# A nanobody against a recombinase catalytic domain

A tyrosine, flanked by a glutamate and a valine on a short strand, was the landmark of this site, with loops and helices close by. The target was a resolvase/invertase-type recombinase catalytic domain-containing protein from Pseudomonadota, possibly just one domain of it. Nothing was measured in a lab: structures were computed, and each effect was judged from the modelled interface.

Target sequence: MYGLLYGEYFMHVALYARVSTTRQADNDLSIPDQLRQLREWAAANGHLVIQEYVEPGASATDDKRPVFQQMISDAMMKPAAFEVIVIHSLSRFFRDGIEFGVYERKLAKNKVKVVSIT

Starting nanobody: EVQLLESGGGLVQAGDSLRLSCAASGRTSSLYTMGWFRQAPGKEREFVAAIKLRIGRTYYADSVKGRFTISRDNAKNTVYLQMNSLKPEDTAIYYCAAGEKPFAVGGISESEFDYWGQGTQVTVSS

Structure prediction before any mutation:
């Protein structure tokens, strides 16, 4: 039972936030608002935030996202730097479902999950 | 409110090793990154090595990869720079630096660092 007590309420998480370049006005949260909500979600679930990643000005449709690429590299460390990547919405993280599937599979090989709080 | 104290510099011969230490004091729980820069006479300060304290990711300048190793002792709030196979071009003042910015960026730049030590001289003679 020791593993269930510690594992259910305590995961190492990374937070990812970026400015949306899409025209979805009802999803246009500022970086501070995104980080506030992500931090609140992590605290409410008993998780430890070990790193925050903030992408300045990059679009979701562009793999030139250097902070995103650094986060993926950190996630693929042996052992992984964190167990969960937490984002506000999938559209801020991936340009489409094909891209999501590629990264989700890559991350799963190192036991890292992506969680969207919306 | 964070102070950095470097030690371990000195005069050595080419091929020798040195270990630099940087002890952080004050409000150290807010630190995310520590690292080393160096400045030779007449040159701009350049990046040497850094470590993201919470995740353990290390970064090295190309000129020192394979020869220098950065490590940390979180219990002592100290980072070390093990410098092996030293060359005359490694001669410089070595500065410890620390940063409070939580997010990671692909390279390491001076803009990530908020606190700087006074420096320790490393001189490598041929």
């Amino acid at each position: 039972m020791y593993g269930l007590l510690y594992g259910e309420y305590f995961m190492h998480v990374a937070l990812y936030a970026r400015v949306s370049t899409t025209r979805q006005a009802d999803n246009d949260l500022s970086i501070p608002d995104q980080l506030r909500q992500l931090r609140e979600w992590a605290a409410a679930n008993g998780h430890l935030v070990i790193q925050e990643y903030v992408e300045p000005g990059a679009s979701a449709t562009d793999d030139k996202r250097p902070v995103f690429q650094q986060m993926i590299s950190d996630a693929m460390m042996k052992p992984a730097a964190f167990e969960v990547i937490v984002i506000h919405s999938l559209s801020r993280f991936f340009r489409d479902g094909i891209e999501f599937g590629v990264y989700e599979r890559k991350l799963a090989k190192n036991k890292v999950k992506v969680v969207s709080i919306t | 409110e964070v102070q950095l104290l470097e030690s371990g510099g000195g005069l050595v011969q080419a091929g020798d090793s040195l270990r630099l230490s940087c002890a952080a004091s004050g409000r150290t729980s807010s630190l995310y990154t520590m690292g080393w820069f160096r400045q030779a006479p007449g040159k701009e300060r350049e990046f040497v090595a850094a470590i993201k304290l919470r995740i353990g990711r290390t970064y090295y300048a190309d000129s020192v990869k394979g020869r220098f190793t950065i490590s940390r002792d979180n219990a002592k709030n100290t980072v070390y720079l093990q410098m092996n196979s030293l060359k005359p071009e490694d001669t410089a003042i070595y500065y410890c630096a620390a940063g409070e910015k939580p997010f990671a960026v692909g390279g390491i730049s001076e803009s990530e660092f908020d606190y700087w030590g006074q420096g320790t001289q490393v001189t490598v003679s041929s």

Residues were numbered sequentially along each chain, not by an antibody scheme. Swaps were always in the nanobody, and each candidate was compared with the baseline, the best design up to that point. The starting nanobody had no reliably modelled position on the target.

## The CDR3 tip and the CDR2 arginines

The first candidate combined R57→E in CDR2 with F103→R and V105→L in CDR3, and was predicted to weaken binding. It reversed one charge and added another in place of an aromatic ring. Neither design settled on the target, so no contacts could explain the result.

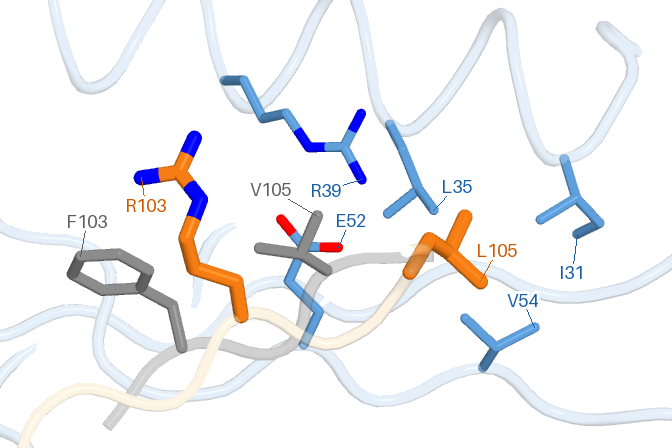
F103→R and V105→L near target L35, R39, E52 and V54, with the old binder laid onto the new pose, old side chains gray, new ones orange and target residues blue. Here and below, any dashes link polar atoms that lie close in one sampled model; a bond that most other predictions lack is treated as absent in the text.

A104→L, in CDR3, was predicted to diminish binding, though with some doubt. The larger hydrophobic side chain brought no dependable pose, and alanine stayed.

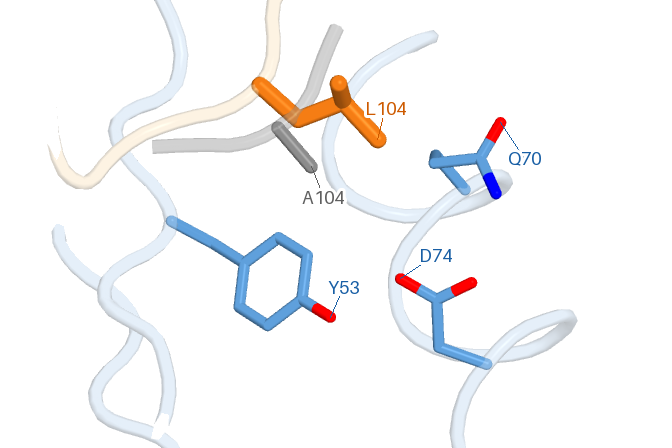
A104→L with target Y53, Q70 and D74.

Weaker binding was predicted for P102→H, F103→D and A104→V together. Removing proline can loosen a loop, and aspartate put a charge where a ring had been, but the placement remained too uncertain to assign a cause.

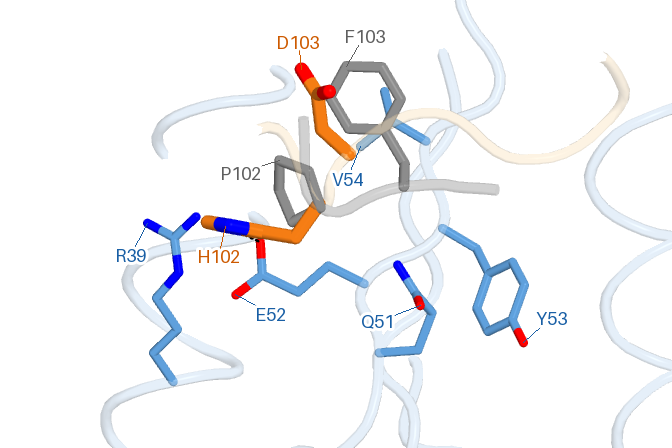
F103→D and P102→H with target R39, Q51, E52, Y53 and V54.

In CDR2, R54→I was predicted to weaken binding. A long cation became a branched hydrocarbon, with no trustworthy contacts before or after.

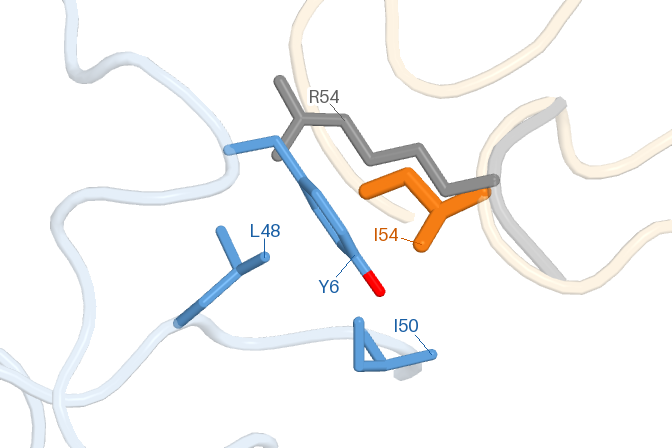
R54→I near target Y6, L48 and I50, with the old binder laid onto the new pose.

The candidate carrying R57→G, F103→V and G106→I was expected to diminish binding. It moved a flexible glycine from CDR3 to CDR2 and trimmed away a ring, again without a defined interface to interpret.

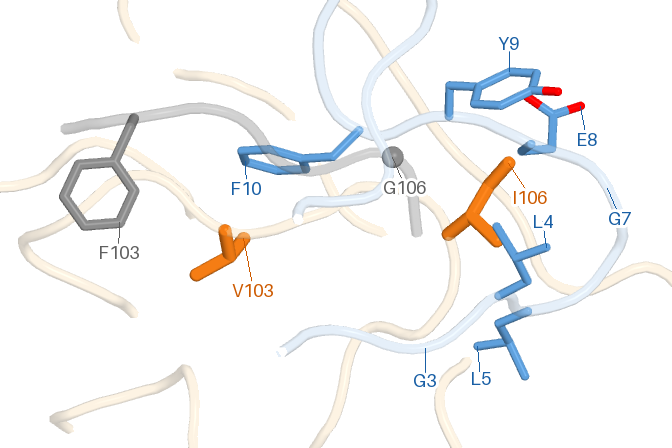
F103→V and G106→I near target L4, L5, Y9 and F10, with the old binder laid onto the new pose.

R54→D was also predicted to weaken binding. Reversing the charge left the nanobody as poorly placed as removing it had, and the starting design remained the baseline.

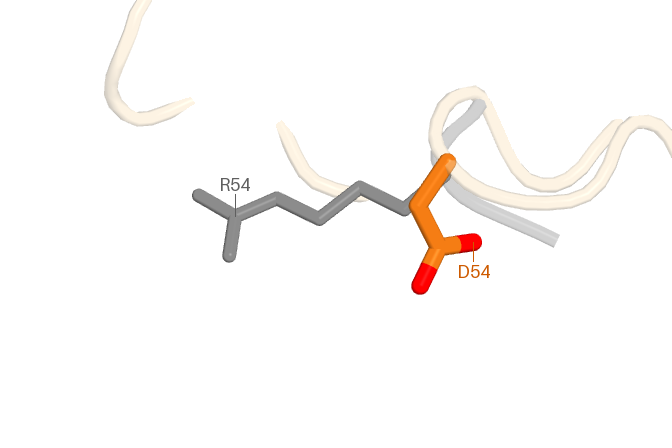
R54→D, with the old binder laid onto the new pose and no target residue close enough to draw.

A104→W was predicted to strengthen binding greatly. Where the alanine design had lacked a defined pose, the tryptophan lay against target Y53, V67 and Q70, and its backbone hydrogen-bonded to the backbone of target E52 and V54. The broad ring plausibly bridged the strand and the neighbouring helix, holding CDR3 where it could pair with the strand's edge. This candidate became the baseline.

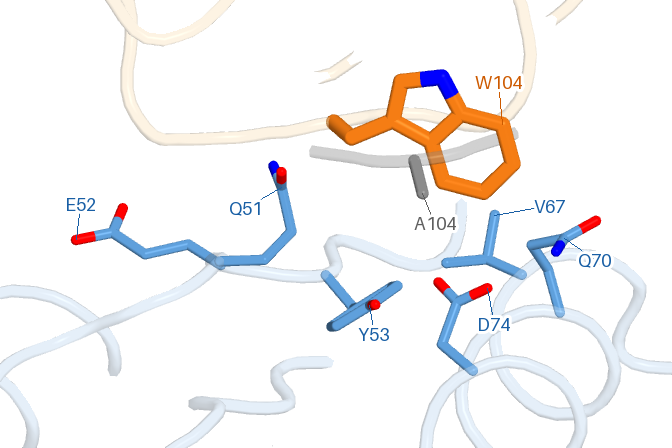
A104→W with target E52, Y53, V67 and Q70.

## CDR2 and CDR3 across the strand and helix

Together, I55→T, R57→N and V105→I were predicted to diminish binding sharply. In the baseline, nanobody I55 had rested on target A81 and nanobody V105 on target V54. Nanobody R57 had formed a salt bridge with target D74, hydrogen-bonded to target S73 and leaned on target M77. The candidate lost its defined pose. Asparagine's lack of charge and reach was a plausible cause, but the swaps could not be separated.

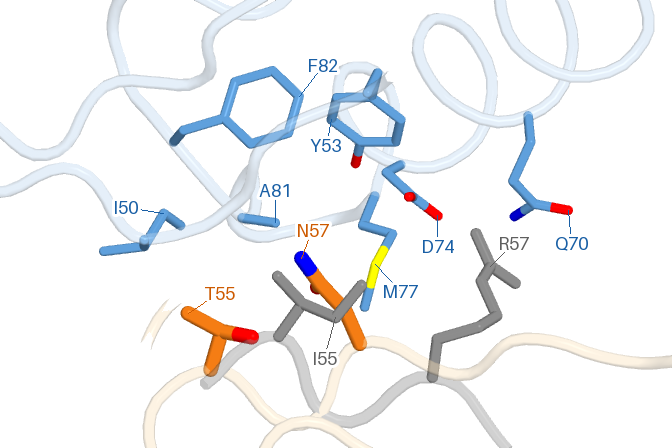
R57→N and I55→T with target Q70, D74, M77 and A81.

R54→I, now on the tryptophan baseline, was predicted to weaken binding severely. The arginine had hydrogen-bonded to the backbone of target V49 and packed against target I50, and with isoleucine no reliable pose remained. This arrangement may have depended on that hydrogen bond, which a hydrocarbon side chain cannot supply.

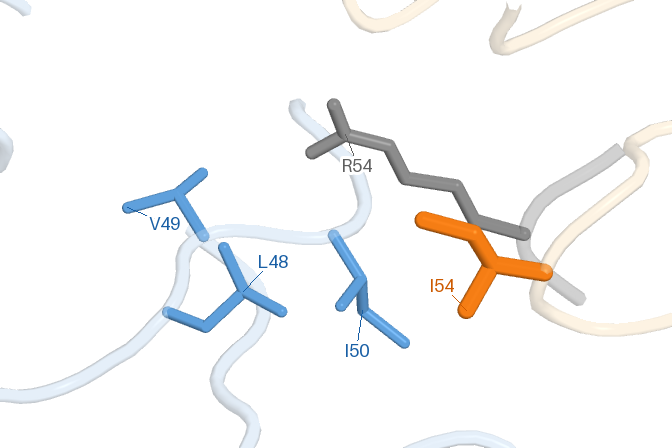
R54→I with target L48, V49 and I50.

A steep loss of binding was predicted for R54→K, R57→Y and F103→Y, and the placement again became uncertain. Lysine kept the charge at 54 but lacked arginine's reach toward the target V49 backbone, while tyrosine at 57 could not form the salt bridge with target D74. Nanobody F103 had only grazed target Q51, E52 and V54, making the arginine swaps the likelier, though unproven, causes.

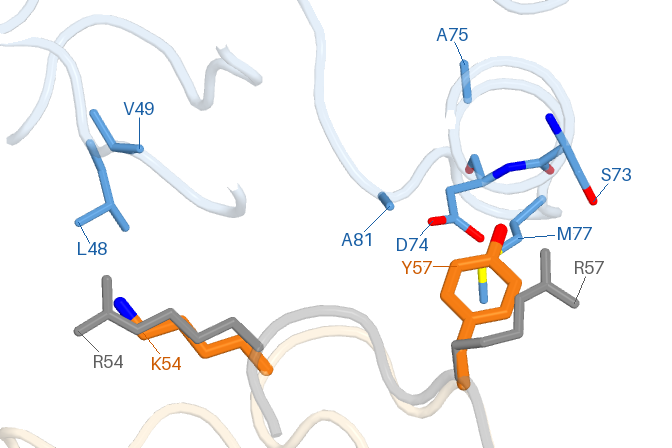
R57→Y and R54→K near target V49, S73, D74 and M77, with the variant laid onto the earlier design's pose.

K52→N in CDR2, with E100→N and W104→L in CDR3, was predicted to boost binding greatly. The lysine had scarcely reached target Q51, whereas asparagine hydrogen-bonded to it and to the backbone of target I50. Position 100 made no lasting contact in either form. The pose shifted, and nanobody L104 packed against target L35, E52, Y53 and V54, without the tryptophan's backbone pairing or its contacts with target V67 and Q70.

Elsewhere, nanobody Y32 gained hydrogen bonds to the backbone of target V49 and I50, while nanobody R54 lost its bond to target V49 and nanobody P102 lost its backbone bonds to the strand. Leucine at 104 had probably been unfavorable on its own in the starting design, so it seemed to depend on its new partners. All three swaps entered the baseline, with none individually credited.

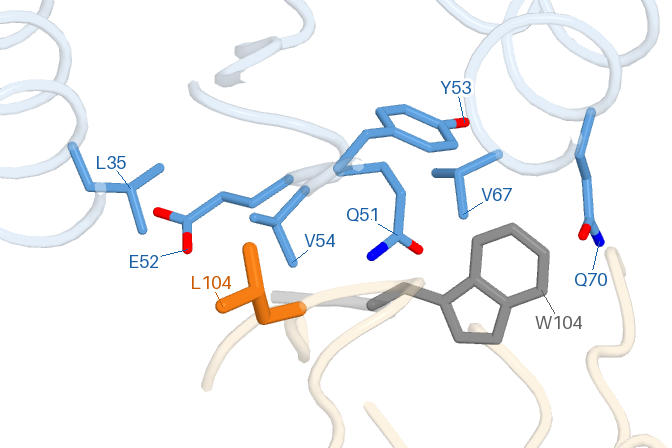
W104→L with target L35, E52, Y53, V54, V67 and Q70.

## CDR1 and CDR2 around target I50

The combination of Y32→E in CDR1 with N52→K and R54→L was predicted to weaken binding drastically, and it left no dependable pose. Nanobody R54 had merely brushed target L48, but nanobody Y32 and N52 had both hydrogen-bonded to the backbone of the target's loop. Losing the asparagine's bonds, or placing a carboxylate beside hydrophobic target I50, could have accounted for the drop.

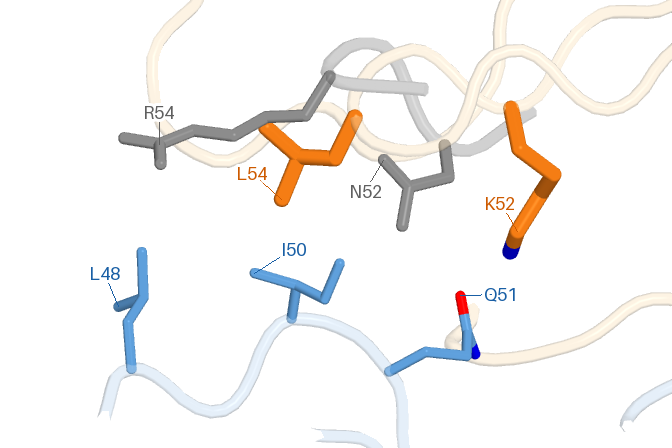
N52→K and R54→L with target L48, I50 and Q51.

Y32→M alone was predicted to leave binding about the same. Methionine gave up the hydrogen bonds to target V49 and I50 but kept the packing on I50. Nanobody P102 gained contact with target Q51, and nanobody I55 slipped off target I50. The tyrosine's hydroxyl therefore seemed dispensable when hydrophobic contact remained. The baseline did not change.

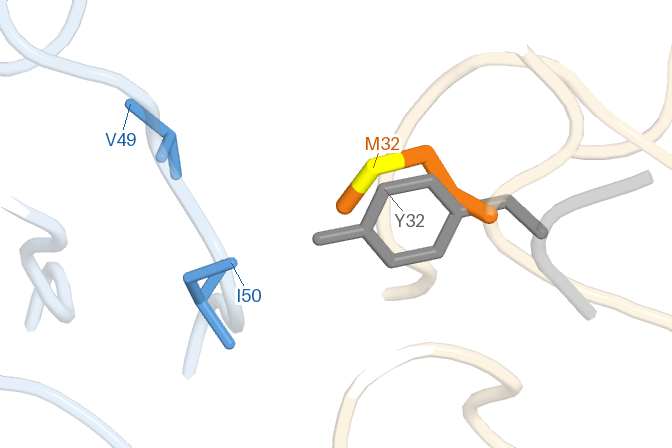
Y32→M with target V49 and I50.

When Y32→M came with R54→I and Y59→V in CDR2, the candidate was predicted to strengthen binding. Nanobody M32 and I54 both packed against target I50. Valine at 59 lost the tyrosine's contact with target Q70 and its hydrogen bond to target D74. Nanobody R57 gave up its side-chain bond to target S73 and its contact with M77, instead lying against target Q70 and bonding to its backbone, while nanobody I55 moved from target I50 to Q51.

R54→I had twice been unfavorable, but here the arginine had already lost its backbone bond, so hydrophobic packing may have come at little cost. Its share could not be separated from that of Y59→V. All three swaps were carried forward.

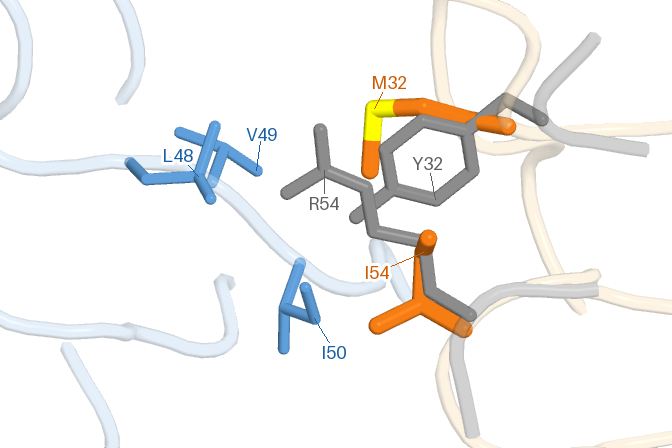
Y32→M and R54→I with target L48, V49 and I50.

## CDR3 along the strand edge

L104→S, V105→W and G106→F were together predicted to diminish binding heavily. Serine hydrogen-bonded to target E52 but lost the leucine's packing on target L35, Y53 and V54. Nanobody V105 had paired its backbone with target E52 and V54 and nestled against Q51, Y53 and V67, whereas tryptophan only skimmed the strand. Phenylalanine at 106 packed on target V54, which glycine had hardly reached, but nanobody R57 lost its bond to target Q70 and nanobody P102 its packing on target Q51. The added bulk probably pried the loop off the strand, and the swaps were dropped.

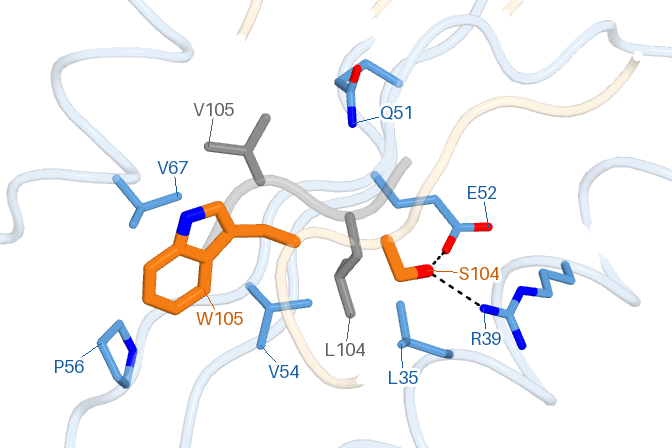
V105→W and L104→S with target L35, Q51, E52, V54 and V67.

## What the target wants

The best design carried Y32→M, K52→N, R54→I, Y59→V, E100→N and A104→L. It had a confidently modelled interface and was predicted to bind far more strongly than the start.

Final nanobody: EVQLLESGGGLVQAGDSLRLSCAASGRTSSLMTMGWFRQAPGKEREFVAAINLIIGRTVYADSVKGRFTISRDNAKNTVYLQMNSLKPEDTAIYYCAAGNKPFLVGGISESEFDYWGQGTQVTVSS

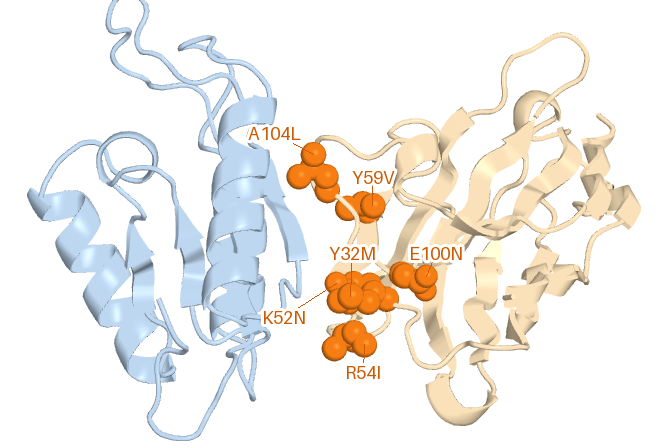
The whole final complex, with the target pale blue, the binder pale orange and side chains that differ from the start as orange spheres.

The predictions favored a CDR3 whose backbone paired with target E52 and V54. In the best design, compact nanobody V105 made that pairing, L104 supplied hydrophobic packing on target L35 and Y53, and P102 and F103 held the strand near target Q51. Tryptophan at 104 had suited the earlier pose.

Around target I50, the predictions favored hydrophobic side chains at nanobody 32 and 54, with a short hydrogen-bonding asparagine at 52. Isoleucine at 54 was favored only in a design where arginine's backbone bond was already gone. On the helix side, they favored keeping nanobody R57 for its salt bridge with target D74, and I55 against target Q51 and A81.

The changes to avoid, inferred from combined swaps, were replacing nanobody R57, putting an acid at 32, restoring lysine at 52, and pairing a small polar residue at 104 with bulky rings at 105 and 106.